# Designing a helical minibinder for a Bacillota N-acetyltransferase

The site on this N-acetyltransferase from Bacillota is built largely from β-strands, with aromatic and aliphatic side chains lying among polar and charged ones. A binder has to cover the greasy patches without crowding them or burying polar groups that lack partners.

Target sequence: MLSINDLPGYEQVPREHRDYQIDWLHPDDIEQIVALETGFFPEPLTITKLTQLIQEPHTCYIVVRDGKQVIGYIGFQYFLAAAHTISMAVHAGYRREALATVIQKTADAVAKKHGARWFTGEVRVSNEPQLRFLRGLGWHEIGRCENFFKNGEDAIVVWNWL

Starting binder, 83 residues: NYRFFSRLIRDLFSALRNADDDENNSKILFRILAILIEAALVSEDLFDEAAEYAREVLKARGFSEKTIDQFLEKVKKIVKERK

All structures and binding effects here came from computer prediction and are plausible estimates that were not measured.

Binder helix 2 initially lay across target F79, H84 and W118, while helix 4 ran past target I142, V157, W159 and W161. Each round edited the best design so far and was compared with it.

## Helix 2 and its neighboring contacts

Round 1, E38I/F63N, was strongly disfavored by the calculation. On helix 2, binder E38 had formed a salt bridge with target R117 and leaned against W118, while the binder's loop residue F63 had touched target C145. The variant could not be placed reliably, so the cost of losing the charge could not be separated from that of losing the ring.

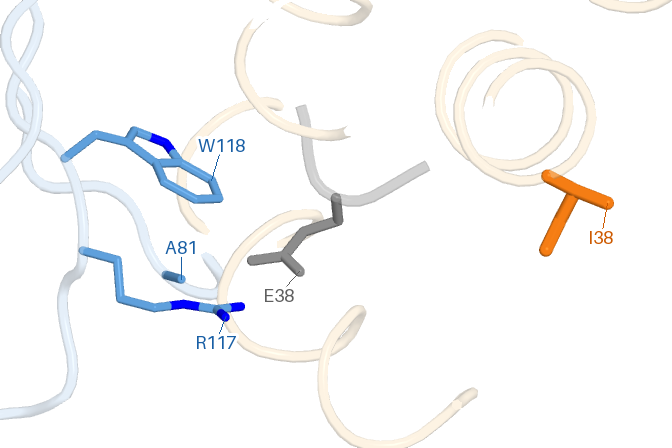
E38I, overlaid on the earlier design's pose near target A81, R117 and W118, with the old side chain gray, the new one orange and target residues blue. In every panel, a dashed line is a polar contact in that particular model; a bond that most other predictions lack is treated as absent in the text.

In round 2, A34V alone was predicted to bind far more weakly. Binder A34 had nestled against target F79 and L80, and with valine no dependable binding arrangement emerged. The space probably could not accommodate a branched side chain, and valine is also less suited to helices.

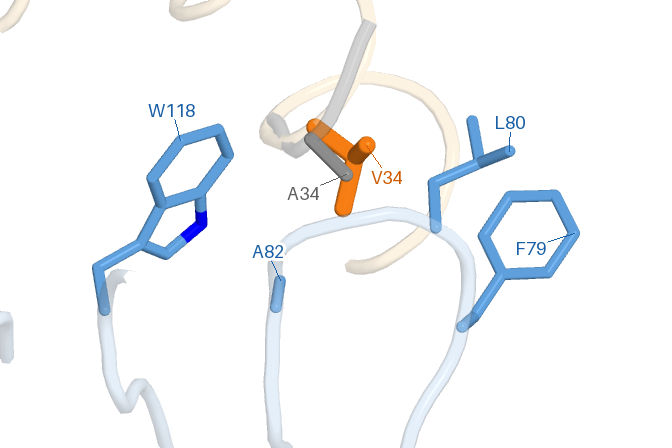
A34V beside target F79, L80, A82 and W118.

The calculation disfavored round 3, R31K/R82P. Binder K31 kept the arginine's contact with target F79, but proline at the end of helix 4 had no lasting hold on the target. Binder K83 reached target W161 instead, and binder I37 lost it. Weaker coverage of that tryptophan was a possible cause, though neither edit was tested alone.

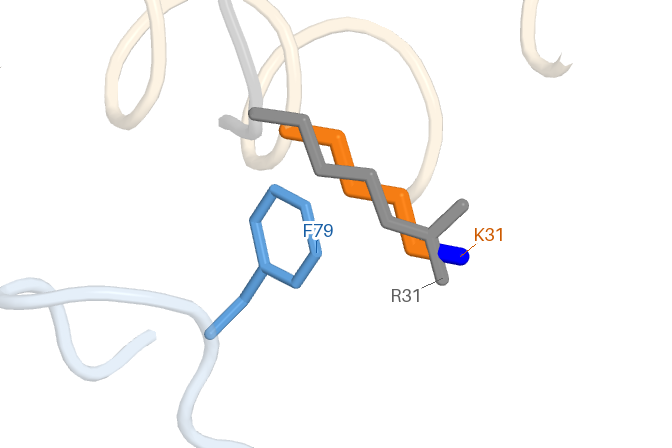
R31K next to target F79.

## Helix 4 along the target's strands

Round 4, K74H/R82H, left predicted binding about unchanged. Binder H74 still touched target I142 and added a hydrogen bond to its backbone, while H82 stayed against target W161. Binder F63 gained target F148, but binder I37 lost W161. The gains and losses may have canceled, and the starting design was retained.

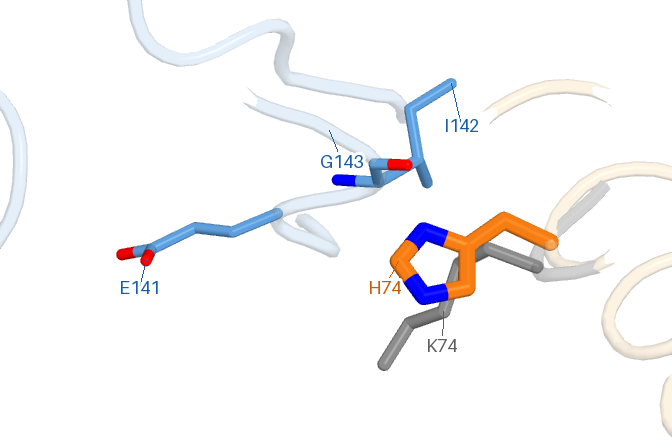
K74H alongside target E141, I142 and G143.

With F71L, round 5 was predicted to bind more tightly and became the best design so far. Binder F71 had touched target I142 and V157; leucine kept only V157, while binder F63 gained target F148. A smaller, flexible hydrophobic side chain may have let helix 4 and the preceding loop settle more comfortably.

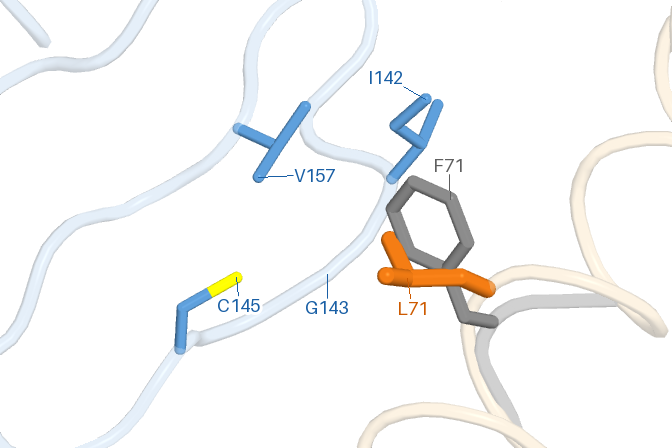
F71L among target I142, G143, C145 and V157.

## The aromatic patch and the surrounding hydrophobic surface

Round 6, F30Q/L33M, was predicted to bind much more weakly. Binder F30 had lain against target Q77, Y78, F79, A82, A83, H84 and T120, and binder L33 against target I142. The variant's position on the target was too uncertain to interpret. Losing the ring could have mattered, but the methionine could also have been responsible.

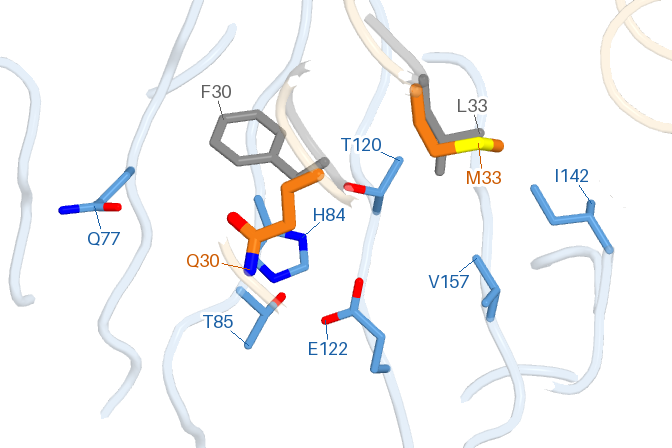
F30Q/L33M with target residues including Q77, H84, T120 and I142.

The calculation showed no real preference for F30Y/I35Y in round 7, and the pair was not kept. Binder Y30 covered less of the patch, retaining target F79, H84 and T120. Binder Y35 added target L80 to the F79 contact that isoleucine had made, while binder A34 lost L80. The aromatic replacements seemed mainly to redistribute the packing.

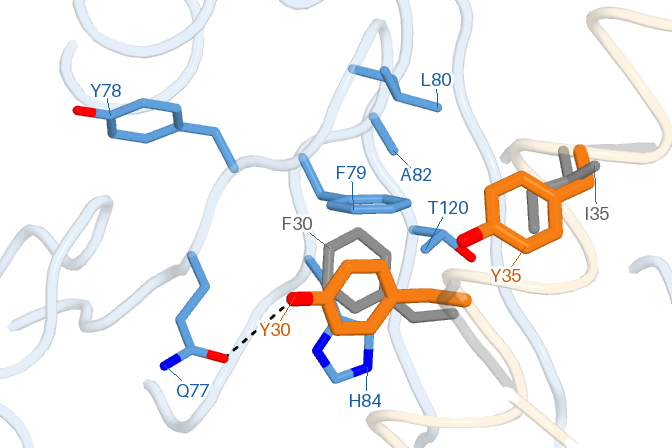
F30Y/I35Y around target F79, L80, H84 and T120.

L71V/R82K, in round 8, was disfavored by the calculation. Binder V71 lost the leucine's contact with target V157 and only grazed I142. Binder K82 remained against target W161, which binder I78 now also reached. Valine may have been too short, suggesting an intermediate size suited position 71, although the lysine's share was unknown.

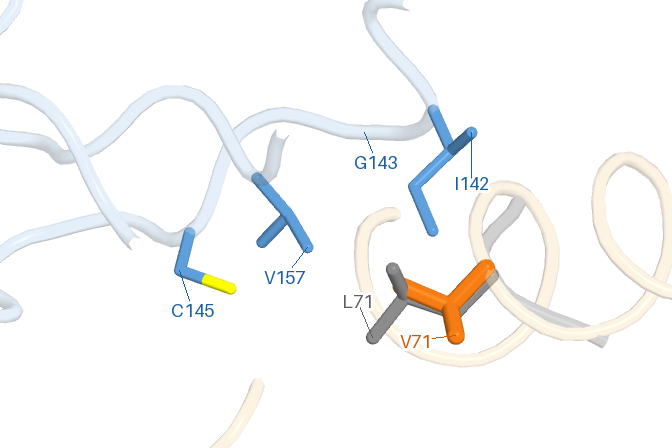
L71V near target I142 and V157.

Predicted binding held roughly level in round 9 with F30N/L41Y, which was not carried forward. Binder N30 gave up most of the ring's contacts but touched target H84 and hydrogen-bonded to T120. Binder Y41, like the leucine before it, only skimmed target R117, and it also brushed W161. An aromatic residue at position 30 was therefore dispensable in this pairing, perhaps because the hydrogen bond compensated.

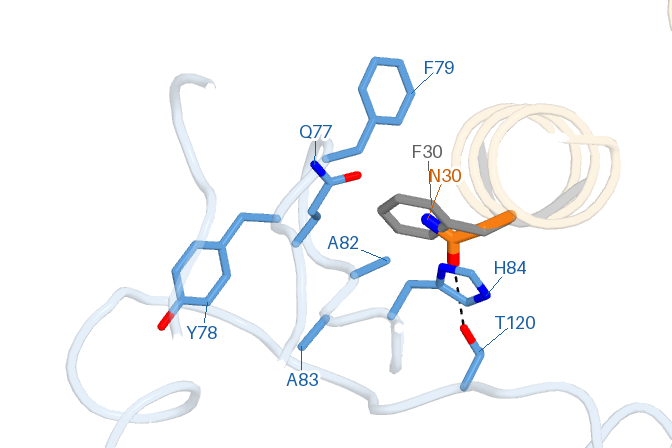
F30N facing target residues including F79, H84 and T120.

## Polar contacts and the edges of the site

Round 10, S26N/I78M, also made little difference to the calculation and was set aside. On helix 2, binder S26 had hydrogen-bonded to target H84 and E122; asparagine kept the E122 bond and the contact with target F148. On helix 4, binder M78 extended the isoleucine's coverage of target I142 and W159 to H140. The extra reach may have offset the lost bond.

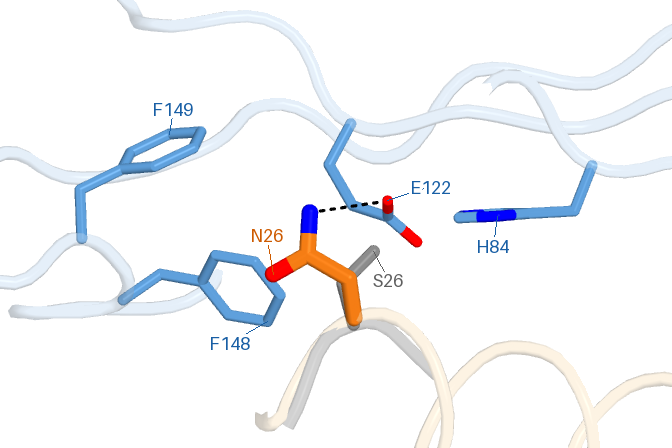
S26N near target H84, E122, F148 and F149.

The calculation favored T67A/K74N in round 11, and both helix 4 edits were carried forward. Binder A67 stayed against target C145 but lost the threonine's hydrogen bond to the R144 backbone. Binder N74 kept touching target I142 and bonded to its backbone. Elsewhere, binder S64 gained a hydrogen bond to target E146, and binder L29 reached target F148. Shorter side chains may have allowed a closer fit. The new backbone bond alone was an incomplete explanation, since H74 had made one without a net gain.

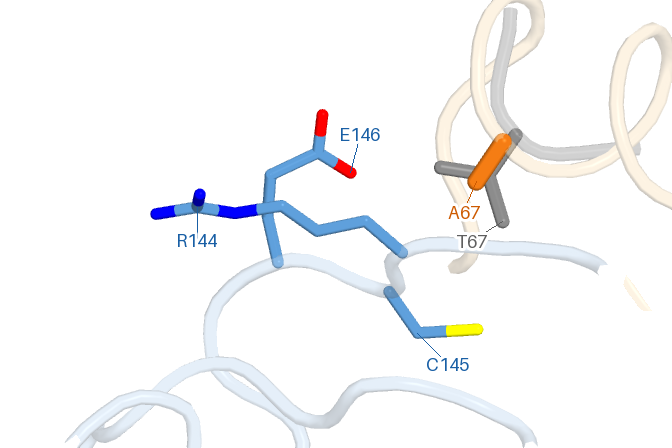
T67A beside target R144, C145 and E146.

Round 12 introduced F30L/E38D and was predicted to bind far more weakly. Binder L30 retained only target H84, without the hydrogen bond that asparagine had offered. Binder D38 lost the salt bridge to target R117 and merely brushed A81. Binder A34 and I35 also lost target L80 and F79, respectively, suggesting that helix 2 had loosened along this patch.

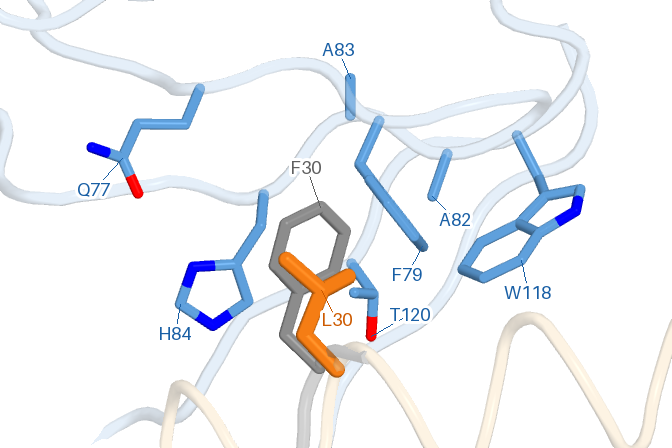
F30L with target residues including F79, H84, W118 and T120.

For A67I/I78A in round 13, the prediction was weaker binding. Binder I67 touched target E146 as well as C145, but the bond from binder S64 to E146 disappeared. Binder A78 still met target W159, without the earlier backbone hydrogen bond to target W161. Added bulk at one end of helix 4 and reduced bulk at the other may have shifted its seating.

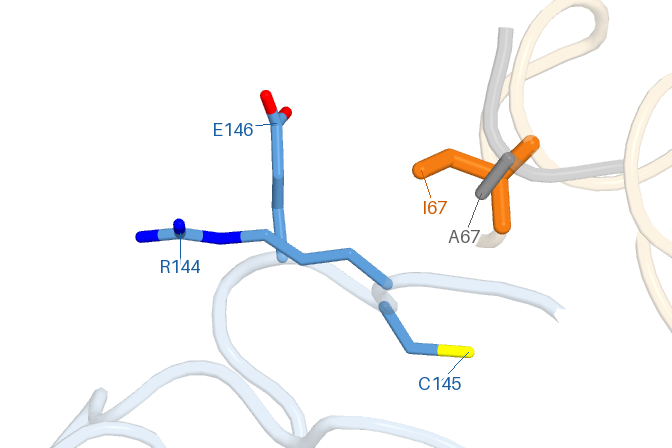
A67I next to target R144, C145 and E146.

## The binder loop and the tryptophan patch

Round 14, L41K/F63Y, was heavily disfavored by the calculation. Binder K41 grazed target A81 instead of R117, and the salt bridge from binder E38 to R117 vanished. Binder Y63 kept target C145 but lost F148. A positive charge near the arginine, or a hydroxyl on the loop's ring, could each have disturbed the fit.

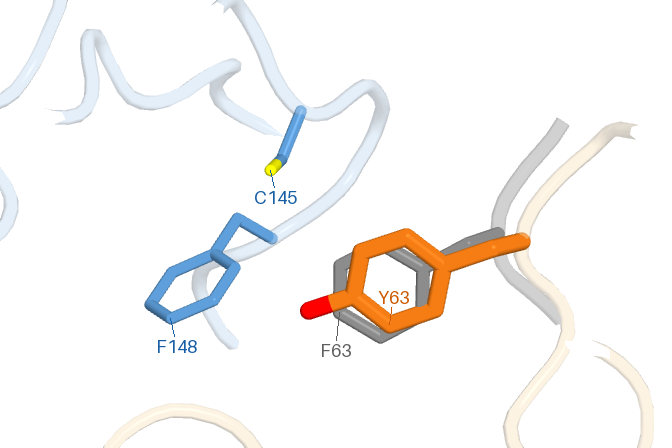
F63Y near target C145 and F148.

Round 15, I37P/E38L, was predicted to bind more tightly, and both edits were kept. Binder P37 preserved the isoleucine's contacts with target W118 and W159. Binder L38 traded the R117 salt bridge for nonpolar contact with target L80 and W118. Binder L33 gained a backbone hydrogen bond to W118, and binder L29 moved from target F148 to E122 and V157.

Proline can bend a helix and fits well against aromatic rings, so it may have helped seat the leucine. The salt bridge was dispensable here, but neither edit could take sole credit, especially as E38I had fared poorly in a different pairing.

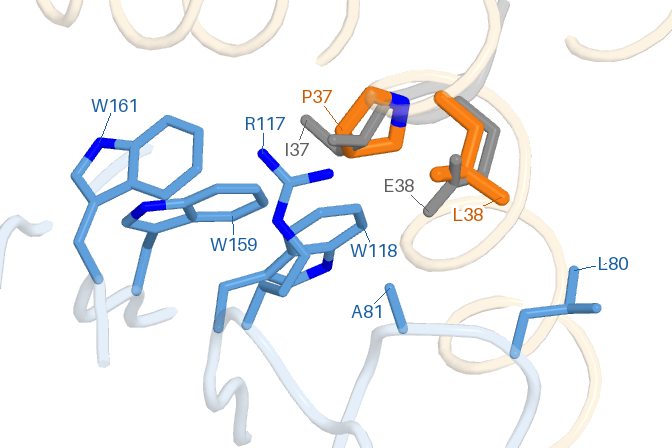
I37P/E38L among target L80, R117, W118, W159 and W161.

## What the predictions favor at this site

The best design overall combined I37P/E38L/T67A/F71L/K74N. It was predicted to bind far more tightly than the start, with a confidently modelled interface.

Final sequence: NYRFFSRLIRDLFSALRNADDDENNSKILFRILAILPLAALVSEDLFDEAAEYAREVLKARGFSEKAIDQLLENVKKIVKERK

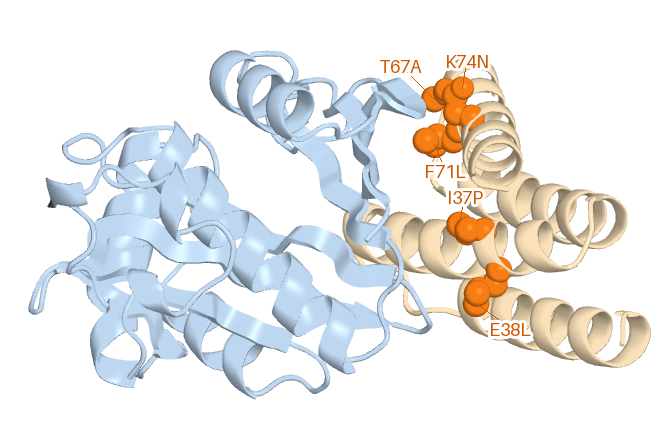
The final complex, with the target pale blue, the binder pale orange and side chains that differ from the start shown as orange spheres.

On binder helix 2, the predictions favored a small alanine at 34 against target F79 and L80, and the P37/L38 pair over target L80, W118 and W159. Binder F30 covered the patch around target F79 and H84, although tyrosine and asparagine were tolerated in particular pairings. Binder S26 supplied hydrogen bonds to target H84 and E122.

On helix 4, they favored a medium-sized leucine at 71 against target I142 and V157, together with small A67 by target C145 and polar N74 at the I142 backbone. Binder I78, V79 and R82 covered target W159 and W161, while the loop's F63 and S64 engaged target C145, F148 and E146.

The clearest edit to avoid was A34V. The calculation also disfavored pairs containing glutamine or leucine at 30, isoleucine or aspartate at 38, lysine at 41, replacements for F63, isoleucine at 67, valine at 71, alanine at 78, or proline or lysine at 82. Those warnings apply to the combinations tried, because their individual effects were not isolated.